# Fitting a nanobody to the helical face of an excisionase-family protein

How can a binder cover a hydrophobic patch while also accommodating the acidic and polar side chains around it? That is the problem posed by this largely helical site on an excisionase-family DNA binding domain-containing protein from *Ignavigranum ruoffiae*. Structures and outcomes alike are computed by a predictive model, not measured in an assay.

Target sequence: MEEETYSSKEVAELLGVTTRSIRNYLRDGRLRGQKFAGKWHFTQDDVERFIQQEYQSNQNQQRFIDQEADYFSLQFEKSFSDSTTAEQFSQVFTQKINQYLADHAKSSLSYFMQKVSDQRIQVNLMADLNEFSLIYTALNLGRGAQDEID

Starting nanobody: QVQLVESGGGLVQTGDSLRLSCAASGRSISDYSMGWFRQAPGKERELVAAIHRSKNFTYYADFAKGRFTISRDNAKNMLYLRMSSLKPEDTAVYYCAALREGGSLFYRADYAYWGQGTQVTVSS

Structure prediction before any mutation:
């Protein structure tokens, strides 16, 4: 069965990057393809392999680096007195993030939360550096997000 | 600009199938690459499946491959997610979303327009 192939321009569109980025990915070995008659061709598997590789390498950061964007990455952990309080924090904090993303359609904010234990949660945030002040205020980060119950 | 409203969620049992619908208004769905996302309690909103506006390209997260199918009907201005072989871990609020111009099909942050979500609950 013949696989459909995509050009460098088509892959750049799928990834939201420039064709220069595609050339860099090829040079760096992060993206694989086949070259015929001086032109690169990519299968869907080539694109998906690239995406899976990016996720394994925590590639929200790599997206900013590839775009030469100024960005921040923030990680913190919070401890709670019991699992109910931890769950409340997760729900409220997620709601704040979702509201922020709804209110700021062009935001670059990416986040990840992980239970370290029933009473301890790790939060990871990443965004364009120019968004820091807005995110810091909207998510109440200076007060440890716990003050939102207040 | 474009308004999105999800429907078709509900309570189902392990192994069941369910079809989610996303009705668009204000703009034609054909103007947008589209995605389905889901969010379980305490977790971040994650991409389930995406469909490109002009290329015959669909993407599925690993947990969705072989079980879920994204499709669109430009004439009805609808996006769909057919879910089969449902498991308790598929329990989440499911969101329909439209990609901003120039965005990556694969990054949540590039999706600019969102529905309110529809709850899917899969019992054991």
């Amino acid at each position: 069965m013949e696989e459909e192939t995509y050009s460098s321009k088509e892959v750049a569109e799928l990834l939201g990057v420039t064709t220069r980025s595609i050339r860099n990915y090829l040079r760096d070995g992060r993206l694989r393809g086949q070259k015929f008659a001086g032109k690169w061709h990519f299968t869907q598997d080539d694109v998906e392999r690239f995406i899976q590789q990016e996720y394994q390498s925590n590639q929200n950061q790599q997206r900013f680096i590839d775009q030469e964007a100024d960005y921040f990455s923030l990680q913190f952990e919070k401890s709670f007195s019991d699992s109910t309080t931890a769950e409340q924090f997760s729900q409220v904090f997620t709601q704040k993030i979702n509201q922020y993303l709804a209110d700021h359609a062009k935001s670059s904010l990416s986040y990840f939360m992980q239970k370290v234990s029933d009473q301890r949660i790790q939060v990871n945030l990443m965004a364009d550096l120019n968004e820091f002040s807005l995110i810091y205020t909207a998510l109440n980060l200076g007060r440890g997000a716990q003050d939102e119950i207040d | 600009q474009v308004q999105l409203v999800e429907s078709g969620g509900g309570l189902v049992q392990t192994g069941d199938s369910l079809r989610l619908s996303c009705a668009a208004s204000g703009r034609s769905i054909s103007d947008y690459s589209m995605g389905w996302f889901r969010q379980a309690p305490g977790k971040e909103r994650e991409l389930v499946a995406a469909i490109h506006r002009s290329k015959n390209f669909t993407y599925y997260a690993d947990f969705a491959k072989g079980r879920f199918t994204i499709s669109r009907d430009n004439a009805k201005n609808m996006l769909y997610l057919r879910m089969s072989s449902l498991k308790p871990e598929d329990t989440a609020v499911y969101y329909c979303a439209a990609l901003r111009e120039g965005g990556s099909l694969f990054y949540r942050a590039d999706y600019a327009y969102w529905g309110q979500g529809t709850q899917v609950t899969v019992s054991s």

Numbering is sequential along each chain, not by an antibody scheme. Target Leu14, Leu15, Val47 and Ile51 form the patch, with Glu10, Glu13 and Glu48 nearby. The nanobody approaches mainly through its CDR2 and CDR3 loops. Each design changes the running best, initially the starting nanobody, and is compared with it.

## 1. F106Y/D110N

In CDR3, Phe106 rests on target Leu14, Leu15, Val47 and Ile51, while Asp110 forms a salt bridge with target Arg63. What follows from adding a hydroxyl to the ring and neutralizing the acid?

Predicted affinity decreases sharply, and the nanobody has no reliable placement. Burying a hydroxyl among hydrocarbons is a plausible cause, but its cost cannot be separated from that of the lost charge.

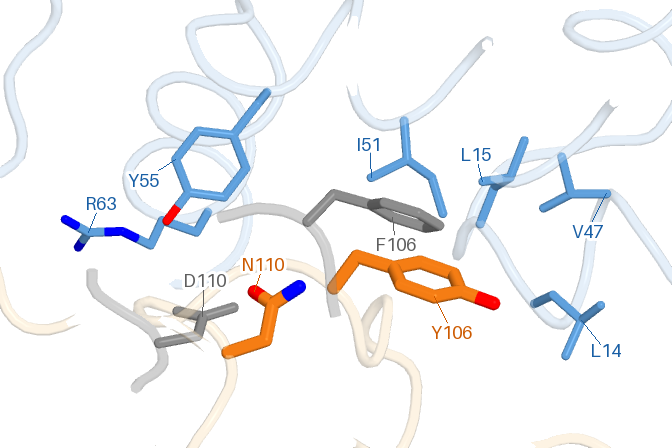
F106Y/D110N beside target Leu14, Leu15, Val47, Ile51 and Arg63, with old side chains gray, new ones orange and target residues blue. These views use one predicted model apiece and draw its polar contacts as dashes; the discussion ignores those that don't recur across predictions.

## 2. Y59R/A109S

Tyr59 in CDR2 lies against target Glu48, and Ala109 in CDR3 has no lasting contact. How do arginine and serine fare in their places?

Predicted binding is greatly reduced, with no trustworthy arrangement of the complex. Although arginine complements glutamate in charge, it may be a poor substitute for the ring's packing surface.

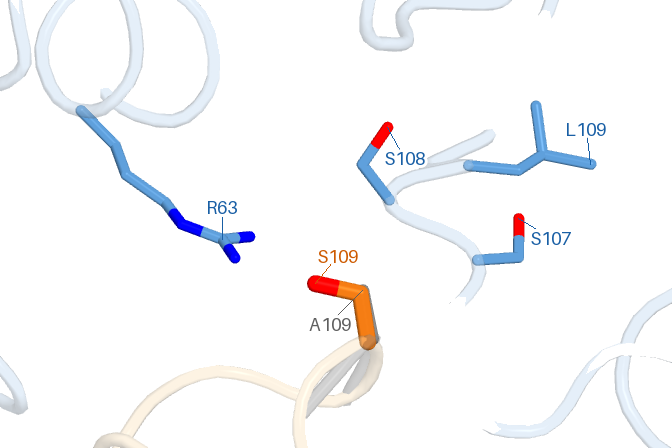
A109S, overlaid on the earlier pose, near target Arg63, Ser107, Ser108 and Leu109.

## 3. S104G/L105I

CDR3's Ser104 touches target Leu15 and hydrogen-bonds to its backbone, while Leu105 bonds backbone to backbone with target Leu14. What happens with glycine and isoleucine here?

Predicted binding is essentially unchanged, so the running best stays. Gly104 only grazes the target, while Ile105 keeps the backbone bond and leans on target Leu14. Binder Phe106 loses that leucine, but binder Tyr107 gains target Leu15 and Gln59. The gains and losses may cancel.

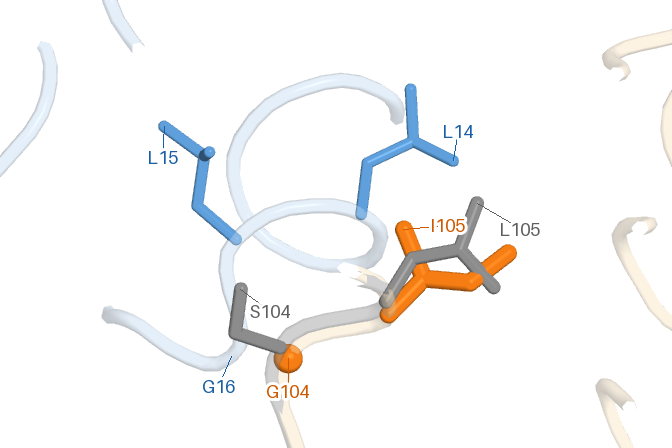
S104G/L105I near target Leu14, Leu15 and Gly16, with the old binder overlaid on the new pose.

## 4. H52R/F57L

In CDR2, His52 contacts target Leu14, and Phe57 sits among target Tyr6, Leu14 and Gln44. What is the effect of trading these rings for arginine and leucine?

The result is a large decrease in predicted affinity, and the binding mode becomes uncertain. Leucine may underfill the phenylalanine's space, or arginine may bring unwelcome charge against target Leu14.

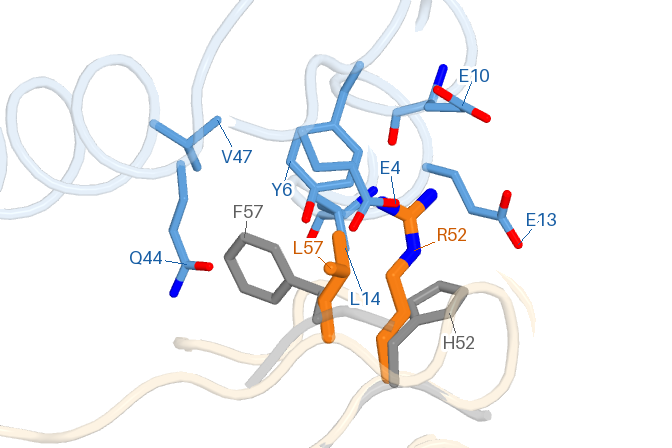
H52R/F57L, overlaid on the earlier pose, with target Tyr6, Glu13, Leu14 and Gln44.

## 5. R53K/S104R

Arg53 in CDR2 makes a salt bridge with target Glu13, and binder Ser104 hydrogen-bonds to the backbone of target Leu15. How does the interface respond to lysine at 53 and arginine at 104?

Predicted binding is strongly reduced, and no dependable contacts emerge. Lysine preserves the positive charge, so crowding by the much larger side chain at 104 seems the likelier cause.

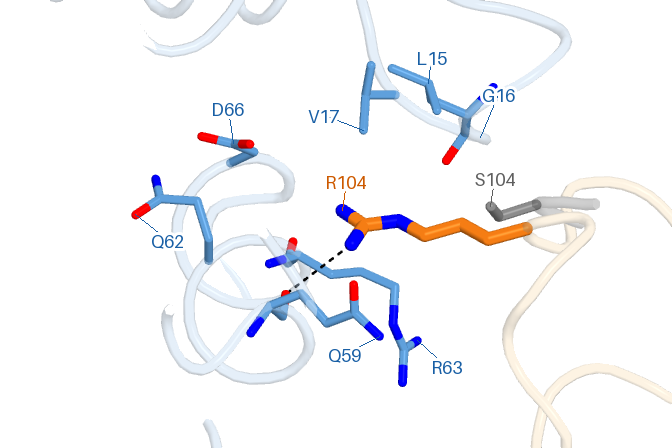
S104R with target Leu15, Gly16, Arg63 and Asp66.

## 6. R100Y/S104T

CDR3's Arg100 sits near the like charge of target Arg63, while Ser104 nestles against target Leu15. What comes of removing that charge with tyrosine and adding a methyl group with threonine?

Predicted affinity decreases steeply, leaving the pose unresolved. Threonine's branch may fit badly so close to the target backbone, although the tyrosine could also be responsible.

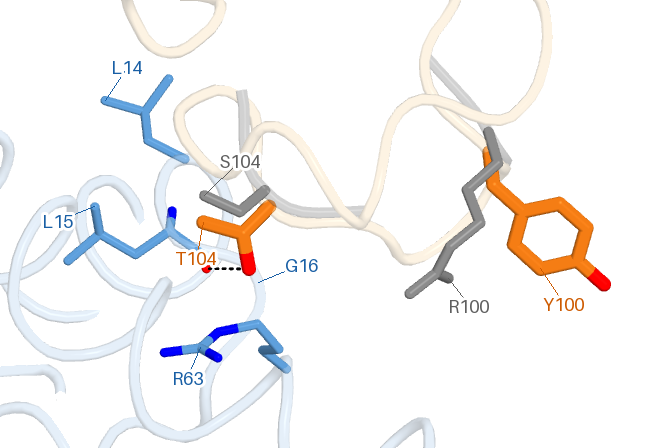
R100Y/S104T with target Leu14, Leu15, Gly16 and Arg63.

## 7. A109W/D110Y

Binder Ala109 has no regular partner, and Asp110 pairs with target Arg63. What do two large aromatics do here?

They leave predicted binding about the same and are not kept. Trp109 meets target Asn58, Gln59 and Asn60, and Tyr110 lies against target Arg63, which binder Tyr107 no longer touches. Binder Arg100 gains hydrogen bonds to the backbone of target Ser107 and Leu109. The salt bridge thus appears replaceable, which casts more suspicion on F106Y in design 1.

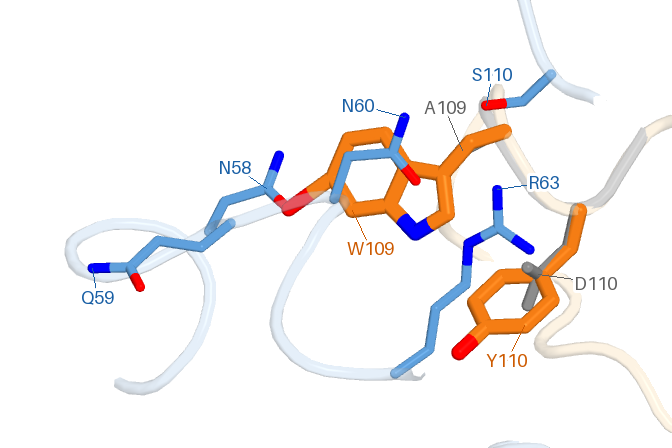
A109W/D110Y near target Asn58, Gln59, Asn60 and Arg63, with the old binder overlaid on the new pose.

## 8. G103N/R108H

In CDR3, Gly103 skims target Glu13, Leu14 and Gly16, and Arg108 just reaches target Tyr111. What if they become asparagine and histidine?

Predicted binding is reduced, and the nanobody cannot be placed with confidence. Such light contacts do not explain the loss, though glycine may permit a loop shape that asparagine disfavors.

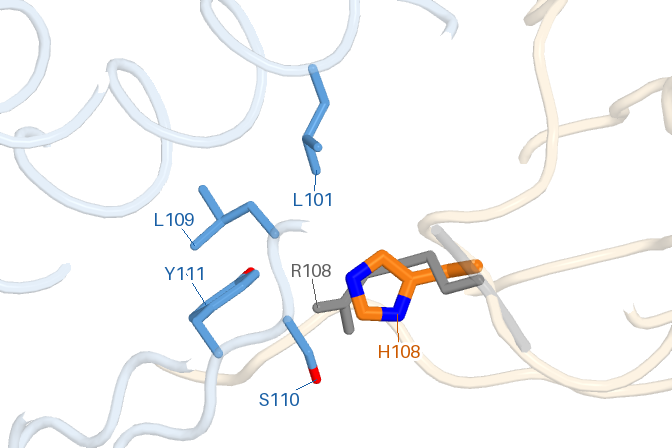
R108H, overlaid on the earlier pose, near target Leu109, Ser110 and Tyr111.

## 9. L105R/Y107N

Binder Leu105 shares a backbone hydrogen bond with target Leu14, and CDR3's Tyr107 leans on target Arg63. How do the more polar arginine and asparagine compare?

A large decrease in predicted affinity follows, with no settled pose. Arginine could make the same backbone bond, so the cause may be lost nonpolar surface on either side of binder Phe106.

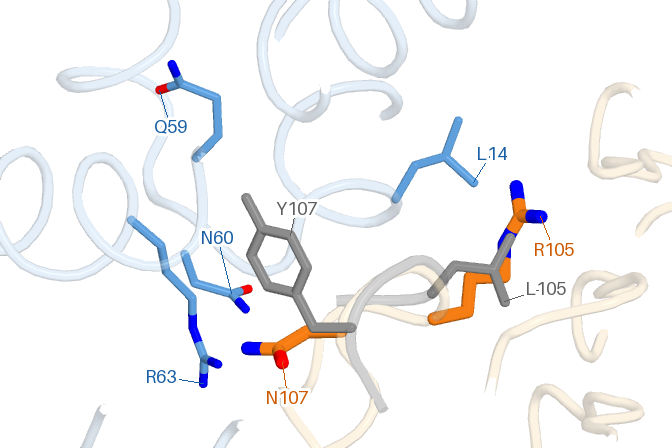
L105R/Y107N, overlaid on the earlier pose, with target Leu14, Gln59 and Arg63.

## 10. F57I/T58E

Binder Phe57 touches target Tyr6, Leu14 and Gln44, and its neighbor Thr58 makes a backbone hydrogen bond to that glutamine. What results from isoleucine and glutamate at these positions?

Predicted binding is heavily reduced, and the contacts cannot be read reliably. Branched isoleucine probably fails to reproduce the flat ring, while glutamate brings negative charge toward an already acidic surface.

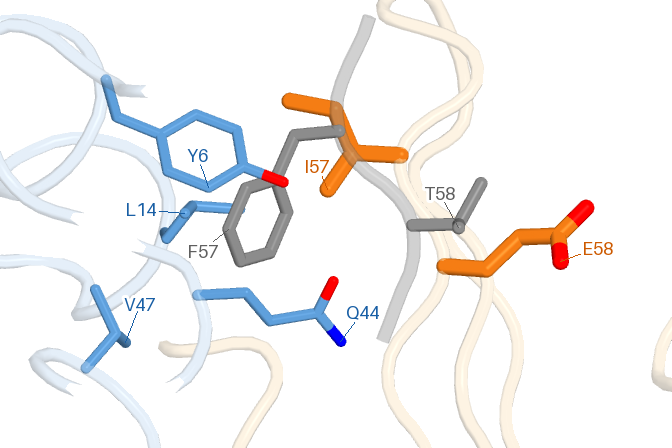
F57I/T58E with target Tyr6, Leu14, Gln44 and Val47.

## 11. Y107L/A109Q

Binder Tyr107 lies against target Arg63, while Ala109 lacks a consistent contact. What happens when they become leucine and glutamine?

Predicted affinity increases, and this design becomes the running best. Leu107 settles against target Tyr55, while Gln109 touches and hydrogen-bonds to target Ser110. Leucine plausibly extends the hydrophobic contact one helical turn beyond target Ile51, although either change could supply the gain.

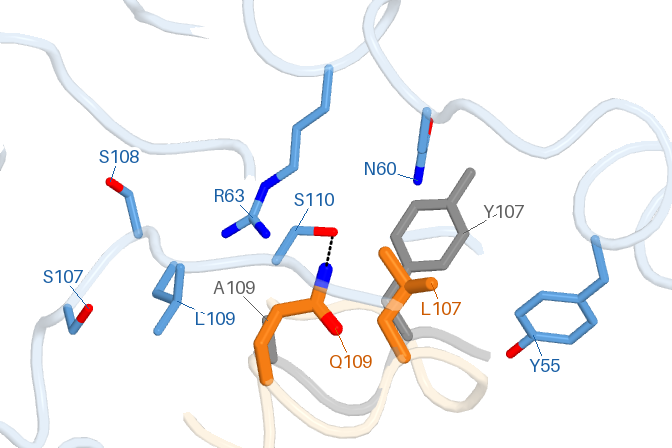
Y107L/A109Q with target Tyr55, Arg63 and Ser110.

## 12. G102N/F106W

CDR3's Gly102 brushes target Gly16, and Phe106 covers target Leu14, Leu15, Val47 and Ile51. How does enlarging both, to asparagine and tryptophan, play out?

Predicted binding is sharply reduced, without a credible pose. Taken with design 1, this suggests that the patch suits phenylalanine better than a larger, partly polar ring, though losing the glycine may also matter.

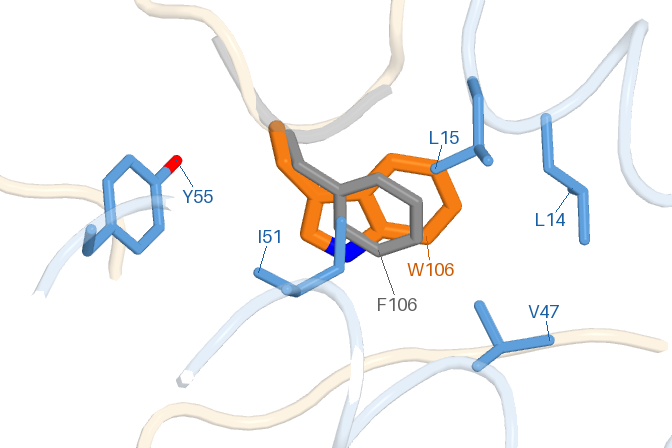
F106W, overlaid on the earlier pose, with target Leu14, Leu15, Val47 and Ile51.

## 13. S104Y/R108K

Binder Ser104 adjoins target Leu15, and Arg108 now rests on and hydrogen-bonds to target Tyr111. What do tyrosine at 104 and lysine at 108 bring?

Predicted affinity decreases greatly, and the complex is poorly defined. Tyrosine, arginine and threonine at 104 all accompany large losses while glycine does not, which suggests limited room. Lysine may also fail to replace the arginine's contacts.

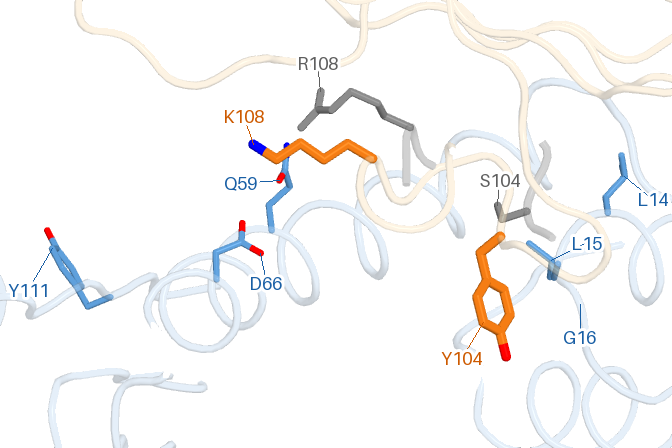
S104Y/R108K with target Leu14, Leu15, Gly16 and Tyr111.

## 14. F57M/T58N

Binder Phe57 contacts target Tyr6, Leu14 and Gln44, and the backbone of Thr58 bonds to that glutamine. How do flexible methionine and neutral asparagine perform instead?

Predicted binding is reduced. Both new residues keep those partners, while binder Glu44 gains contact with target Phe112 and binder Phe106 with target Tyr55. The contacts alone do not explain the loss; methionine may simply fit less snugly than a rigid ring.

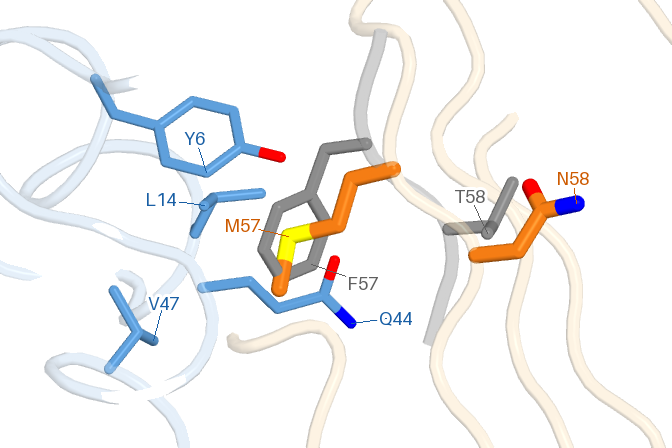
F57M/T58N with target Tyr6, Leu14, Gln44 and Val47.

## 15. K55L/Q109R

CDR2's Lys55 lies along target Glu10 and forms a salt bridge with target Glu13, while binder Gln109 hydrogen-bonds to target Ser110. What follows from leucine at 55 and arginine at 109?

Predicted binding is improved, and both changes join the running best. The pose shifts, with Leu55 touching target Glu10 and Leu14 and Arg109 finding no stable partner. Added hydrophobic cover may outweigh the lost polar bonds, but the paired changes and the shift prevent firm credit.

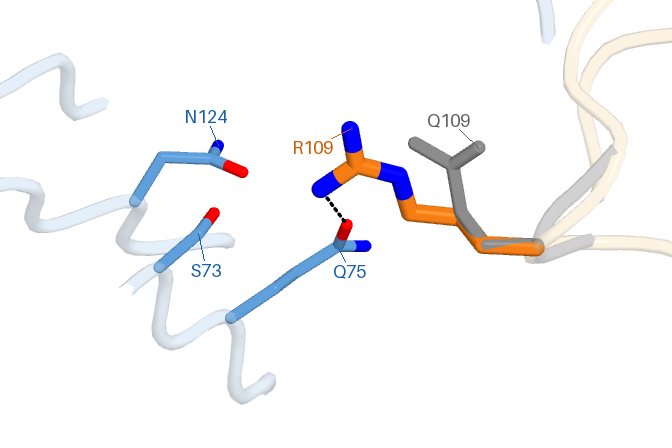
Q109R near target Ser73, Gln75 and Asn124, with the old binder overlaid on the new pose.

## 16. S28P/R53K

Ser28 in CDR1 makes no sustained contact, and binder Arg53 now only grazes target Glu13. What difference do proline and lysine make?

Predicted affinity holds roughly steady, and the running best is retained. The pose moves, but neither new residue engages the target consistently. Tolerance of lysine points to S104R as the problem in design 5, although Arg53 has a salt bridge to lose in that setting.

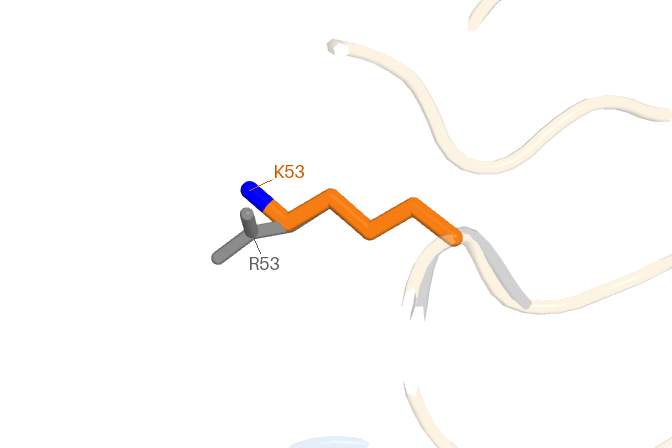
R53K, with the old binder overlaid on the new pose and no target residue close enough to draw.

## 17. R53L/L107T

Binder Arg53 lightly contacts target Glu13, and Leu107 rests on target Tyr55. Where do leucine at 53 and threonine at 107 lead?

Predicted affinity decreases, so neither change is kept. The nanobody shifts, and neither new residue holds a steady contact. Threonine is probably too short and polar to replace leucine against target Tyr55, though removing a positive charge near target Glu13 may contribute.

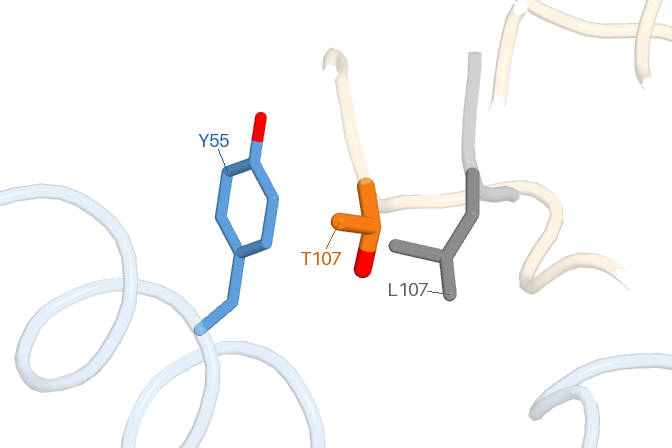
L107T with target Tyr55.

## What this target wants

The overall best is design 15, which carries K55L/Y107L/A109R relative to the start. Its predicted binding is greatly improved over the starting nanobody's, and its interface is modelled with moderate confidence.

Final nanobody: QVQLVESGGGLVQTGDSLRLSCAASGRSISDYSMGWFRQAPGKERELVAAIHRSLNFTYYADFAKGRFTISRDNAKNMLYLRMSSLKPEDTAVYYCAALREGGSLFLRRDYAYWGQGTQVTVSS

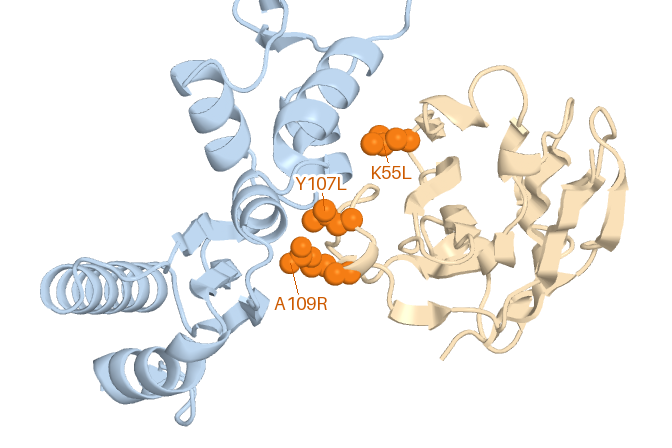
The final complex, with the target pale blue, the binder pale orange and the K55L/Y107L/A109R side chains as orange spheres.

The predictions favor a hydrophobic core built on two binder phenylalanines. Phe57 meets target Tyr6, Leu14, Gln44 and Val47, and Phe106 covers target Leu14, Leu15, Val47 and Ile51. Leucines suit the edges, with binder Leu55 against target Glu10 and Leu14, and binder Leu107 against target Tyr55. Binder His52 adds cover over target Glu13 and Leu14, and a small residue at binder position 104 fits beside target Leu15.

Around this core, the backbones of binder Asn56, Thr58 and Leu105 hydrogen-bond to target Tyr6, Gln44 and Leu14, respectively. Target Glu48 receives both the ring of binder Tyr59 and a salt bridge from framework Lys65. The salt bridges to target Glu13 and Arg63 appear dispensable, and binder position 109 accepts quite different side chains.

Because the changes come in pairs, advice on any single position is an inference. With that limit, the predictions favor keeping both phenylalanines, Tyr59 and the glycines at 102 and 103, while avoiding anything larger than serine at 104, a charge at 105, or a short polar side chain at 107.